Tuning a nanobody against a Timema prokineticin domain protein

The target is a prokineticin domain-containing protein from Timema, a genus of stick insects. The site of interest consists mostly of loops, with a few strand residues and a stretch near the C-terminus that mixes acidic and hydrophobic side chains.

The target sequence: MSAMFYRCLGLVMLSTLIYAERPFYIKCQDSNECGVGRCCSIAGNRYSVPACGALQEVGGSCRPDGHRTYNMSLTYPDGATVDFTNIYYLFCACAPGLECDRVTSSCQVVDEILADNYLIQ

The starting binder, a nanobody: QVQLVESGGGVVQPGRSLRLSCAASGFTIKYVRMGWYRQAPGKQRELVASIRYSGDRINYADSVKGRFTISRDNSKNTMYLQMNSLKPEDTAVYYCATVIRGYGERNNYWGQGTQVTVSS

Here is the predicted structure of the unmutated complex.
Amino acid sequence: MSAMFYRCLGLVMLSTLIYAERPFYIKCQDSNECGVGRCCSIAGNRYSVPACGALQEVGGSCRPDGHRTYNMSLTYPDGATVDFTNIYYLFCACAPGLECDRVTSSCQVVDEILADNYLIQ
Amino acid sequence: QVQLVESGGGVVQPGRSLRLSCAASGFTIKYVRMGWYRQAPGKQRELVASIRYSGDRINYADSVKGRFTISRDNSKNTMYLQMNSLKPEDTAVYYCATVIRGYGERNNYWGQGTQVTVSS
């Protein structure tokens, strides 16, 4: 029983290291797993669980520094410690080609603000 | 990873049409300035057409005005160049290009190109 049980536990631990390393309530640990046009973001509340959301469209809510990402390690009430990389606070960043307007706190098209006529250079 | 892949090039007779496609991956194209460049043998690369988020902001090289039409389909994340009334002078490698701006950054990306040959 014991030796066979520990061999089975060893194989299971190896399998879990390969396939499933996080609690079921963790929907994302890194923005890249959310797919194109999405990000992994987390609220500021204690024990917040990050989730995949969409990048902000034109007129969407944003923070001026909302493009910054964070790495962190959080311990949840069940004792699990989860490492996060490349995650966002509160809102995903504005979609590519947009920037957060400081006056309106909304995503605006950068290209329409700039007057240059060249595509590259 | 940002990637641009051109397709639709080929060999055609003068006066015929071709439609080039630029499939983008790794980013959404909706708000990003994009365009087509071409480079003929022994010549410098030149801007053919560009498109901005606003449909009113389309630019064409003088040599292609009235013959070429740039467009994009955001649902397919793809930009197009419809090339009508092709001339031997349009023979070149055609490149898709983009500039992604935001948060004080400016990143340029190029496709690998697709050959267009216009000859009898």

All structures and outcomes here are computed, and none is confirmed by experiment. Each trial edits the best design so far, called the incumbent. Residues are numbered sequentially along each chain, not by an antibody scheme.

Trial 1 combines Y31K and R52Y. In CDR1, the binder's Tyr31 lies against target Glu57, Val58, Ala95, Gly97 and Leu98, hydrogen-bonding to Glu57 and the Val58 backbone. In CDR2, Arg52 bonds to the target backbone at Asp111 and Asp116. In the prediction, the change seems to hurt badly. The variant has no reliable pose to inspect. Losing the well-surrounded tyrosine ring is a plausible cause, though either edit could contribute.

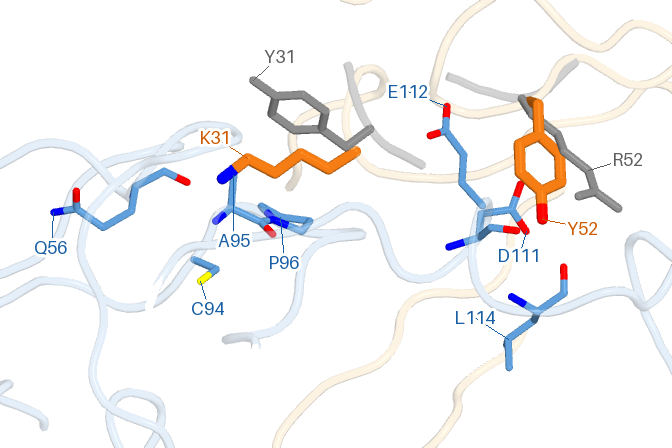
Y31K and R52Y laid onto the earlier pose, with old side chains in gray, new ones in orange and target residues, including Ala95, Pro96 and Asp111, in blue. Dashes in these pictures mark polar contacts in a single prediction; the text counts only contacts that most of the models share.

Trial 2 makes R33P and R101Y. Binder Arg33 forms a salt bridge with target Asp116 and contacts Asp111, Tyr118 and Leu119. In CDR3, Arg101 shares a backbone hydrogen bond with target Gly97 and rests on Val110 and Leu114. The predicted effect on binding is about neutral, so the incumbent stays. The proline meets target Leu114, and the tyrosine meets Val110 and Glu112. New packing may offset the lost polar contacts.

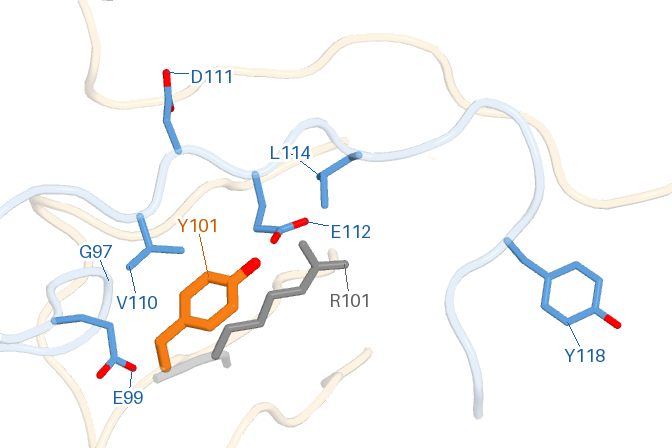
R101Y beside target Gly97, Val110, Glu112 and Leu114.

Trial 3 pairs K30Q in CDR1 with N59S in CDR2. Binder Lys30 has a salt bridge to target Glu57, while binder Asn59 only grazes target Asn117. These edits are predicted to leave binding much as it is, and neither is kept. The glutamine hardly reaches Glu57 and the serine finds no lasting partner, which suggests the salt bridge is worth little.

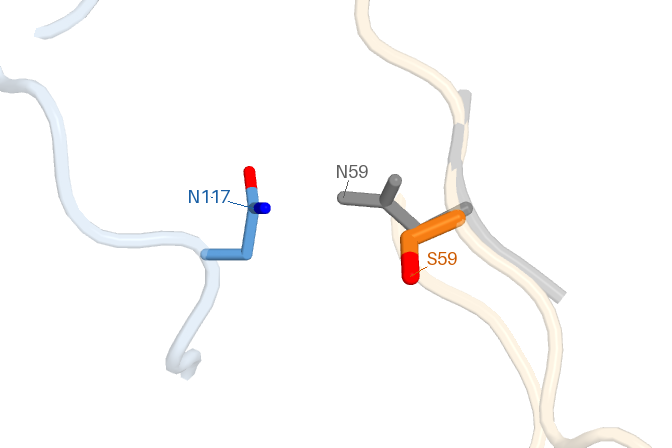
N59S near target Asn117.

Trial 4 tries R52S alone, removing the arginine that bonds to the target backbone at Asp111 and Asp116. For this variant, we'd expect binding on par with the incumbent's. The serine makes no consistent contact, but binder Tyr103 picks up target Pro64, Gly66 and Cys100, perhaps in compensation. The starting design remains in place.

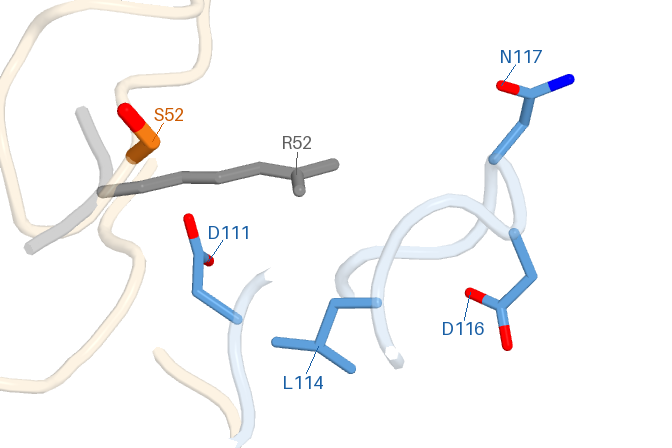
R52S with target Asp111, Leu114, Asp116 and Asn117.

Trial 5 makes G102W and N108V in CDR3. Binder Gly102 skims target Leu98, Glu99 and Val110, and binder Asn108 leans on target Ile120. Predicted binding after these edits is tentatively improved, and both are carried forward. The pose shifts, with the tryptophan settling against target His67, Ala93 and Pro96 and hydrogen-bonding to the Cys94 backbone. The valine just brushes target Leu119. A broad ring covering surface that glycine leaves bare is the likelier explanation, although this trial cannot separate the edits.

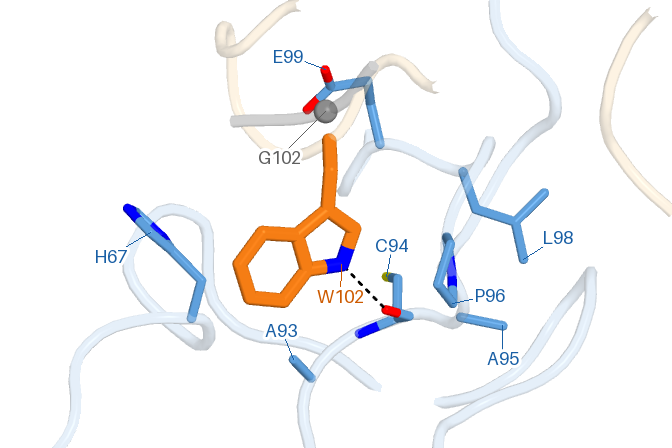
G102W among target His67, Ala93, Cys94 and Pro96.

Trial 6 replaces two binder glycines through G35A and G104D. Gly35, in CDR1, lightly touches target Leu119, and the backbone of Gly104, in CDR3, bonds to target Glu99. The model suggests that the pair leaves affinity lower than before, so it is dropped. The alanine has no stable contact, and the aspartate loses the bond and only grazes target His67. An acid may be unwelcome near Glu99, or either position may need glycine's small size and flexibility.

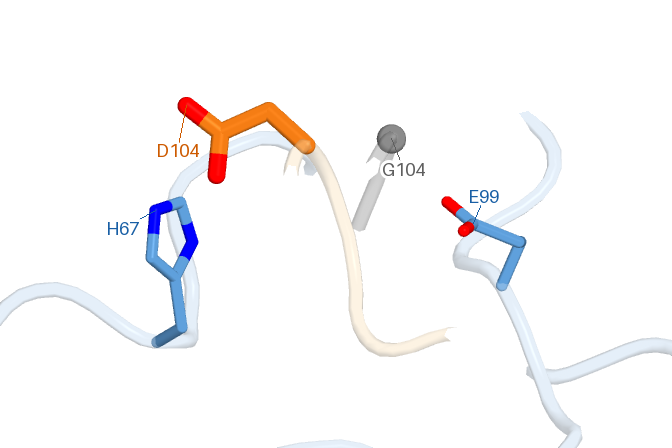
G104D near target His67 and Glu99.

Trial 7 is Y103L. This CDR3 tyrosine lies against target Pro64, His67, Ala93 and Cys94, with hydrogen bonds to the Cys94 backbone and, through its own backbone, to Glu99. The change seems to hurt predicted binding and is set aside. Leucine keeps only the His67 contact, and the neighboring binder Trp102 loses its hold on target His67 and Ala93. The two aromatic residues probably support each other, and leucine offers neither a flat ring nor a hydroxyl.

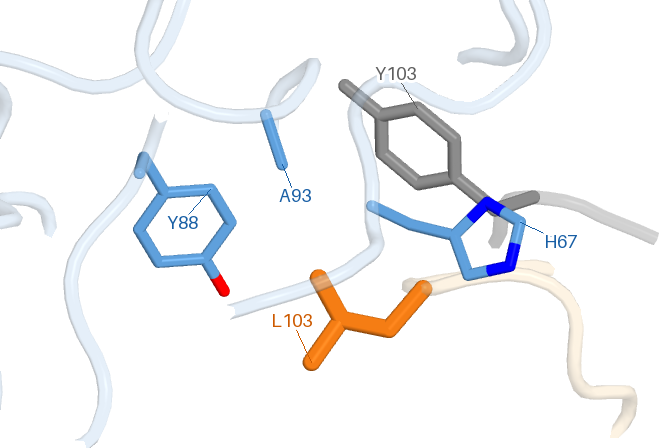
Y103L with the old binder laid onto the new pose, beside target His67, Tyr88 and Ala93.

Trial 8 combines W102M with V108N. Binder Trp102 spans target His67, Ala93 and Pro96 and bonds to Cys94, while binder Val108 scarcely meets target Leu119. The computed effect is unfavorable for binding, and the incumbent holds. In a shifted pose, methionine reaches only Pro96 and the restored asparagine has no steady partner. Binder Arg101 and Tyr103 also lose their bonds to the target backbone, hinting that the tryptophan helps position its whole loop.

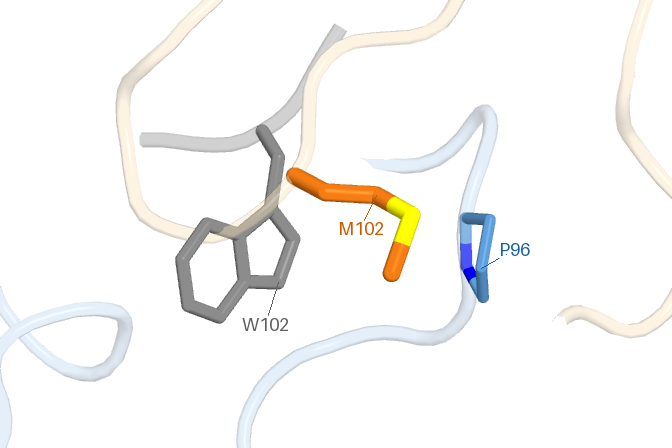
W102M with the old binder laid onto the new pose, next to target Pro96.

Trial 9 makes F27V and I100D. Phe27, in CDR1, brushes target Val36 and Pro96, and Ile100, in CDR3, packs against that same proline. These edits in the binder are predicted to weaken binding greatly, and they are discarded. No trustworthy pose emerges. Placing a charge against a nonpolar proline ring could be costly, though losing the phenylalanine might also disturb CDR1.

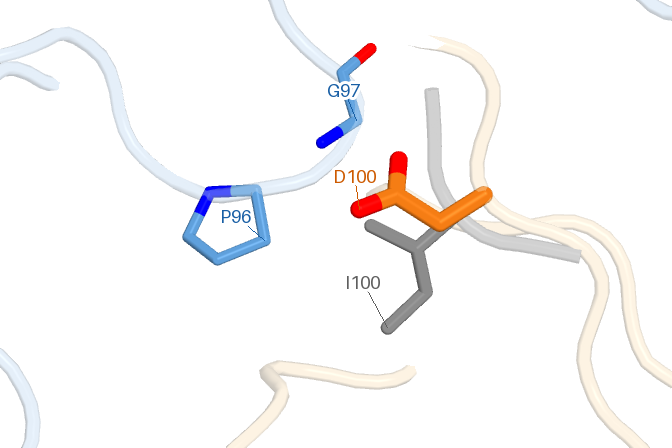
I100D laid onto the earlier pose, by target Pro96 and Gly97.

Trial 10 tries R33P with R106E. In the incumbent's pose, binder Arg33 forms a salt bridge with target Glu112 and touches Leu114 and Ala115. Arg106, in CDR3, skims target Tyr118 and Leu119. We'd expect this variant to bind about as well as the incumbent, which stays. The proline retains Leu114 and the glutamate hydrogen-bonds to Tyr118, while binder Trp102 slips off target Pro96. Gains and losses appear to cancel.

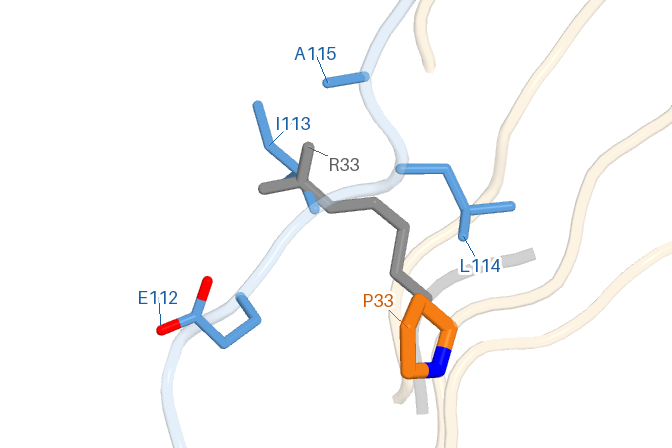
R33P along target Glu112, Ile113, Leu114 and Ala115.

Trial 11 is K30N, replacing the binder lysine that pairs with target Glu57. Modelled binding afterward is tentatively unchanged, and the edit is not kept. The asparagine makes no persistent contact. As with glutamine here, little seems lost, perhaps because water competes well for this charge pair.

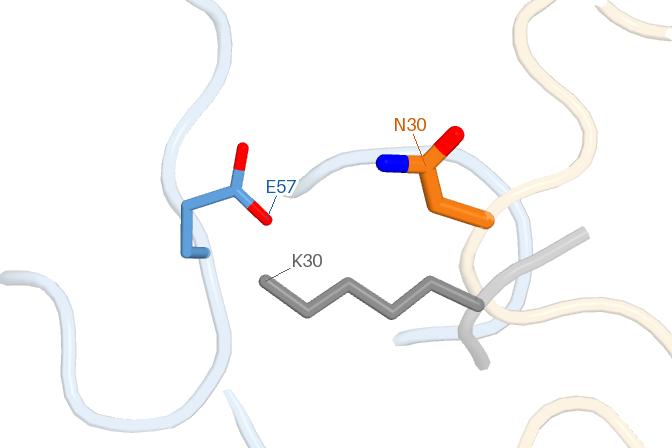
K30N near target Glu57.

Trial 12 makes I100P and R106L. Binder Ile100 rests on target Pro96, and binder Arg106 has only glancing contact with target Tyr118 and Leu119. The model suggests that affinity ends up far lower than before, so neither edit survives. The pose is too uncertain to read. Proline restricts the backbone and may distort CDR3, and this second steep drop involving Ile100 casts suspicion on that position without isolating it.

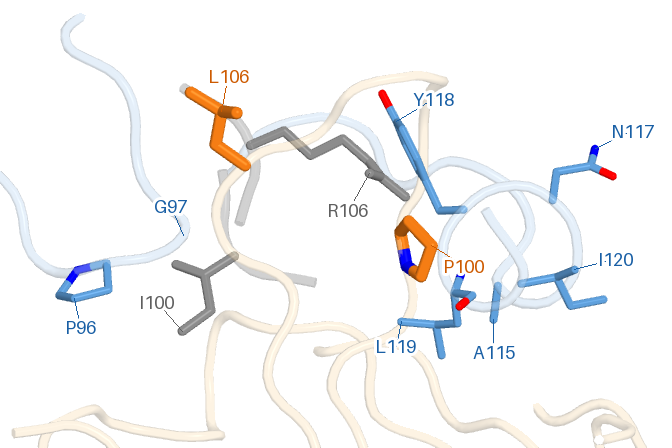
I100P and R106L laid onto the earlier pose, with target Pro96, Gly97, Tyr118 and Leu119.

Trial 13 is W102R alone, exchanging the binder ring that contacts target His67, Ala93, Cys94 and Pro96 for a long, charged chain. The change seems to hurt in the prediction, and tryptophan stays. Arginine merely grazes the patch, and binder Arg101 and Tyr103 again lose their bonds to the target backbone. Length is apparently no substitute for a broad, rigid face.

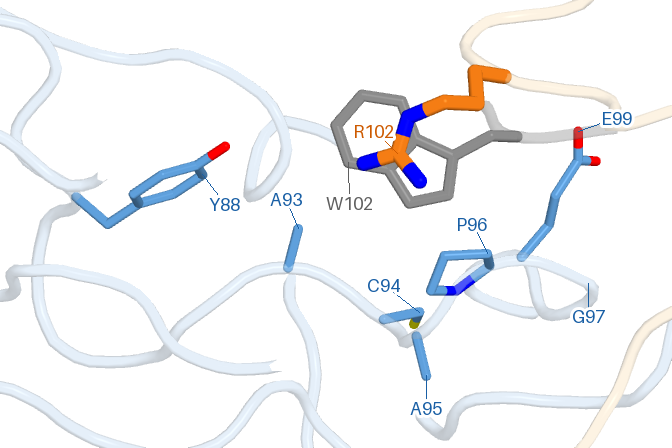
W102R beside target Ala93, Cys94, Pro96 and Glu99.

Trial 14 pairs R33P with V108F. Binder Arg33 still contacts target Glu112, Leu114 and Ala115, and binder Val108 hardly reaches target Leu119. The predicted effect is favorable for binding, making this the new incumbent. The proline sits against Glu112 and Leu114, and the phenylalanine meets target Tyr118. Since R33P appears in two neutral pairs earlier, the new aromatic contact is a tempting explanation, but neither edit is tested alone.

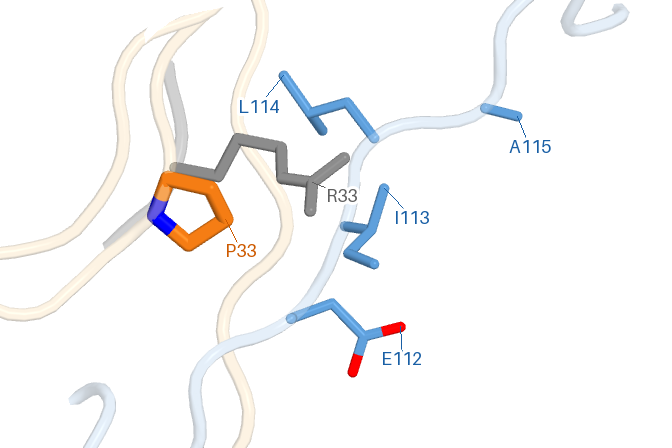
R33P beside the target stretch from Glu112 to Ala115.

Trial 15 makes R101Y and R106L. Both binder arginines now form salt bridges with target Glu112, and Arg101 also contacts target Gly97 and Val110. Together the edits are predicted to weaken binding, and they are dropped. The tyrosine preserves the Gly97 and Val110 contacts and the leucine finds target Tyr118, but both salt bridges vanish and the pose shifts. Positive charge near Glu112 may matter in this arrangement. That would fit the neutral trial 2, where Arg101 has no such bridge to lose.

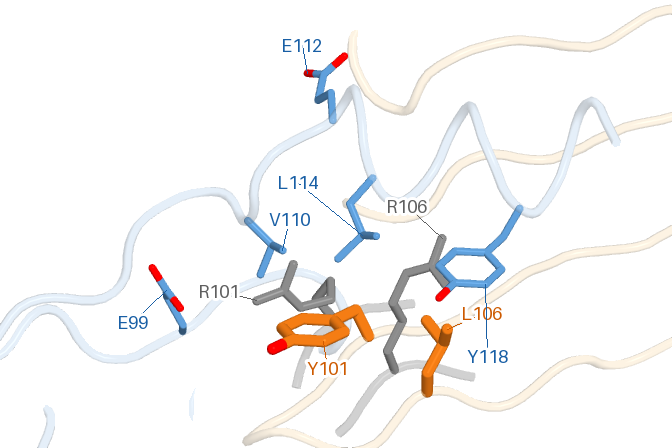
R101Y and R106L with target Val110, Glu112, Leu114 and Tyr118.

Trial 16 tries W102Y, putting a different aromatic where the binder's tryptophan covers target His67, Ala93 and Pro96 and bonds to Cys94. For this variant, we'd expect weaker binding than the incumbent's, so it is not adopted. Tyrosine holds only His67, and binder Ile100 loses target Pro96. The patch seems to suit tryptophan's larger double ring and the placement of its hydrogen-bond donor.

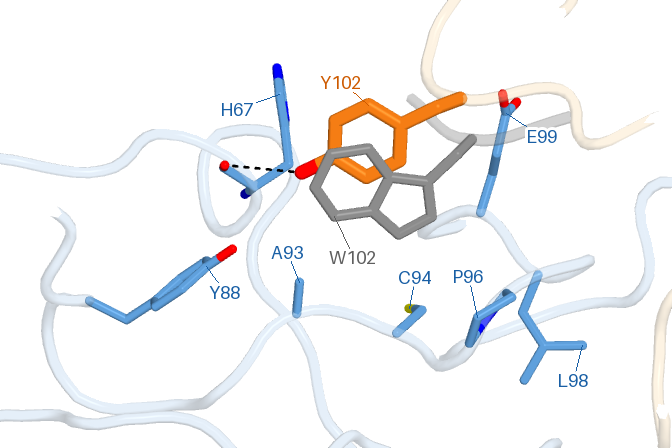
W102Y among target His67, Ala93, Cys94 and Pro96.

Trial 17 combines Y31R and P33H in CDR1. Binder Tyr31 nestles among target Glu57, Val58, Ala95 and Leu98, and binder Pro33 touches target Glu112 and Leu114. Predicted binding is, tentatively, much reduced, and the incumbent stands. The arginine forms a salt bridge with Glu57, bonds to the target's Pro96 backbone and touches Leu98, while the histidine bonds to the Glu112 backbone. These polar contacts may not repay the loss of tyrosine's close fit, which would agree with trial 1, though the histidine could share the blame.

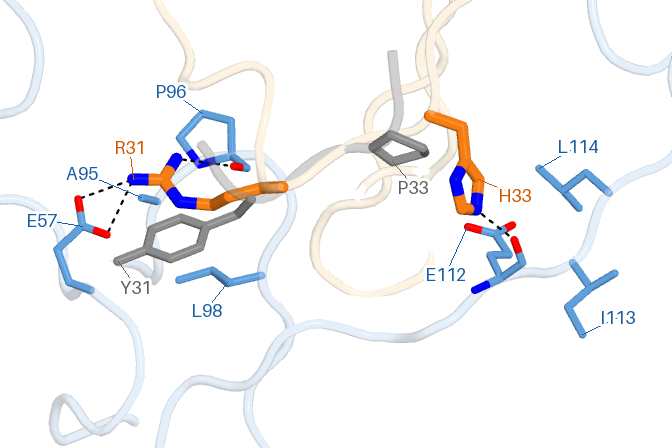
Y31R and P33H with target Glu57, Pro96, Leu98 and Glu112.

Trial 18 returns to R52S, with binder Arg52 now lying against target Asp111 and Ile113. The model suggests that the edit leaves affinity higher than before, and it is kept. The serine itself makes only faint contact, but binder Ser50 gains target Ile113 and binder Tyr37 gains target Leu114. Removing bulk may let this stretch of target settle closer. The same edit is neutral in trial 4, where the pose differs and the arginine has hydrogen bonds to give up.

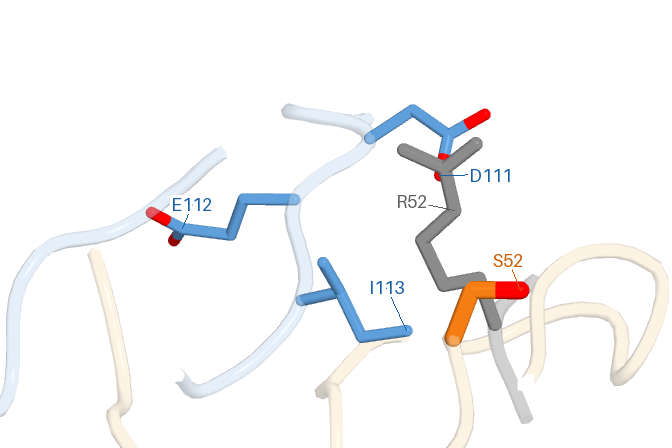
R52S next to target Asp111, Glu112 and Ile113.

This variant is the best overall, predicted to bind far better than the start. It differs from that design by R33P, R52S, G102W and N108F.

The final sequence: QVQLVESGGGVVQPGRSLRLSCAASGFTIKYVPMGWYRQAPGKQRELVASISYSGDRINYADSVKGRFTISRDNSKNTMYLQMNSLKPEDTAVYYCATVIRWYGERNFYWGQGTQVTVSS

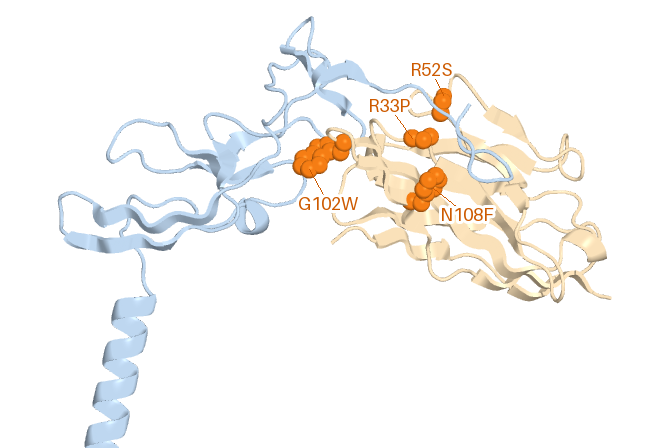
The whole final complex, with the target in pale blue, the binder in pale orange and side chains that differ from the start as orange spheres.

The predictions favor a binder that surrounds the target segment from Ala93 to Glu99 with aromatic rings that also make hydrogen bonds. The clearest evidence is for binder Trp102, which outperforms arginine and tyrosine, and Tyr103, which outperforms leucine. Paired edits also argue for keeping the binder's Tyr31 against target Glu57 and Val58, its hydrophobic Ile100 on target Pro96, and its small Gly104 beside target Glu99.

Along the target's C-terminal stretch, the favored binder has a small side chain at 52 and, less certainly, a phenylalanine at 108 against target Tyr118 and an arginine at 101 near target Glu112. Proline is tolerated at binder position 33, and the salt bridge from position 30 looks dispensable. The changes to avoid are smaller or more flexible replacements for the rings at binder positions 102 and 103 and, on the evidence of paired edits, a positive charge at 31, an acid at 100 or 104, and a proline at 100.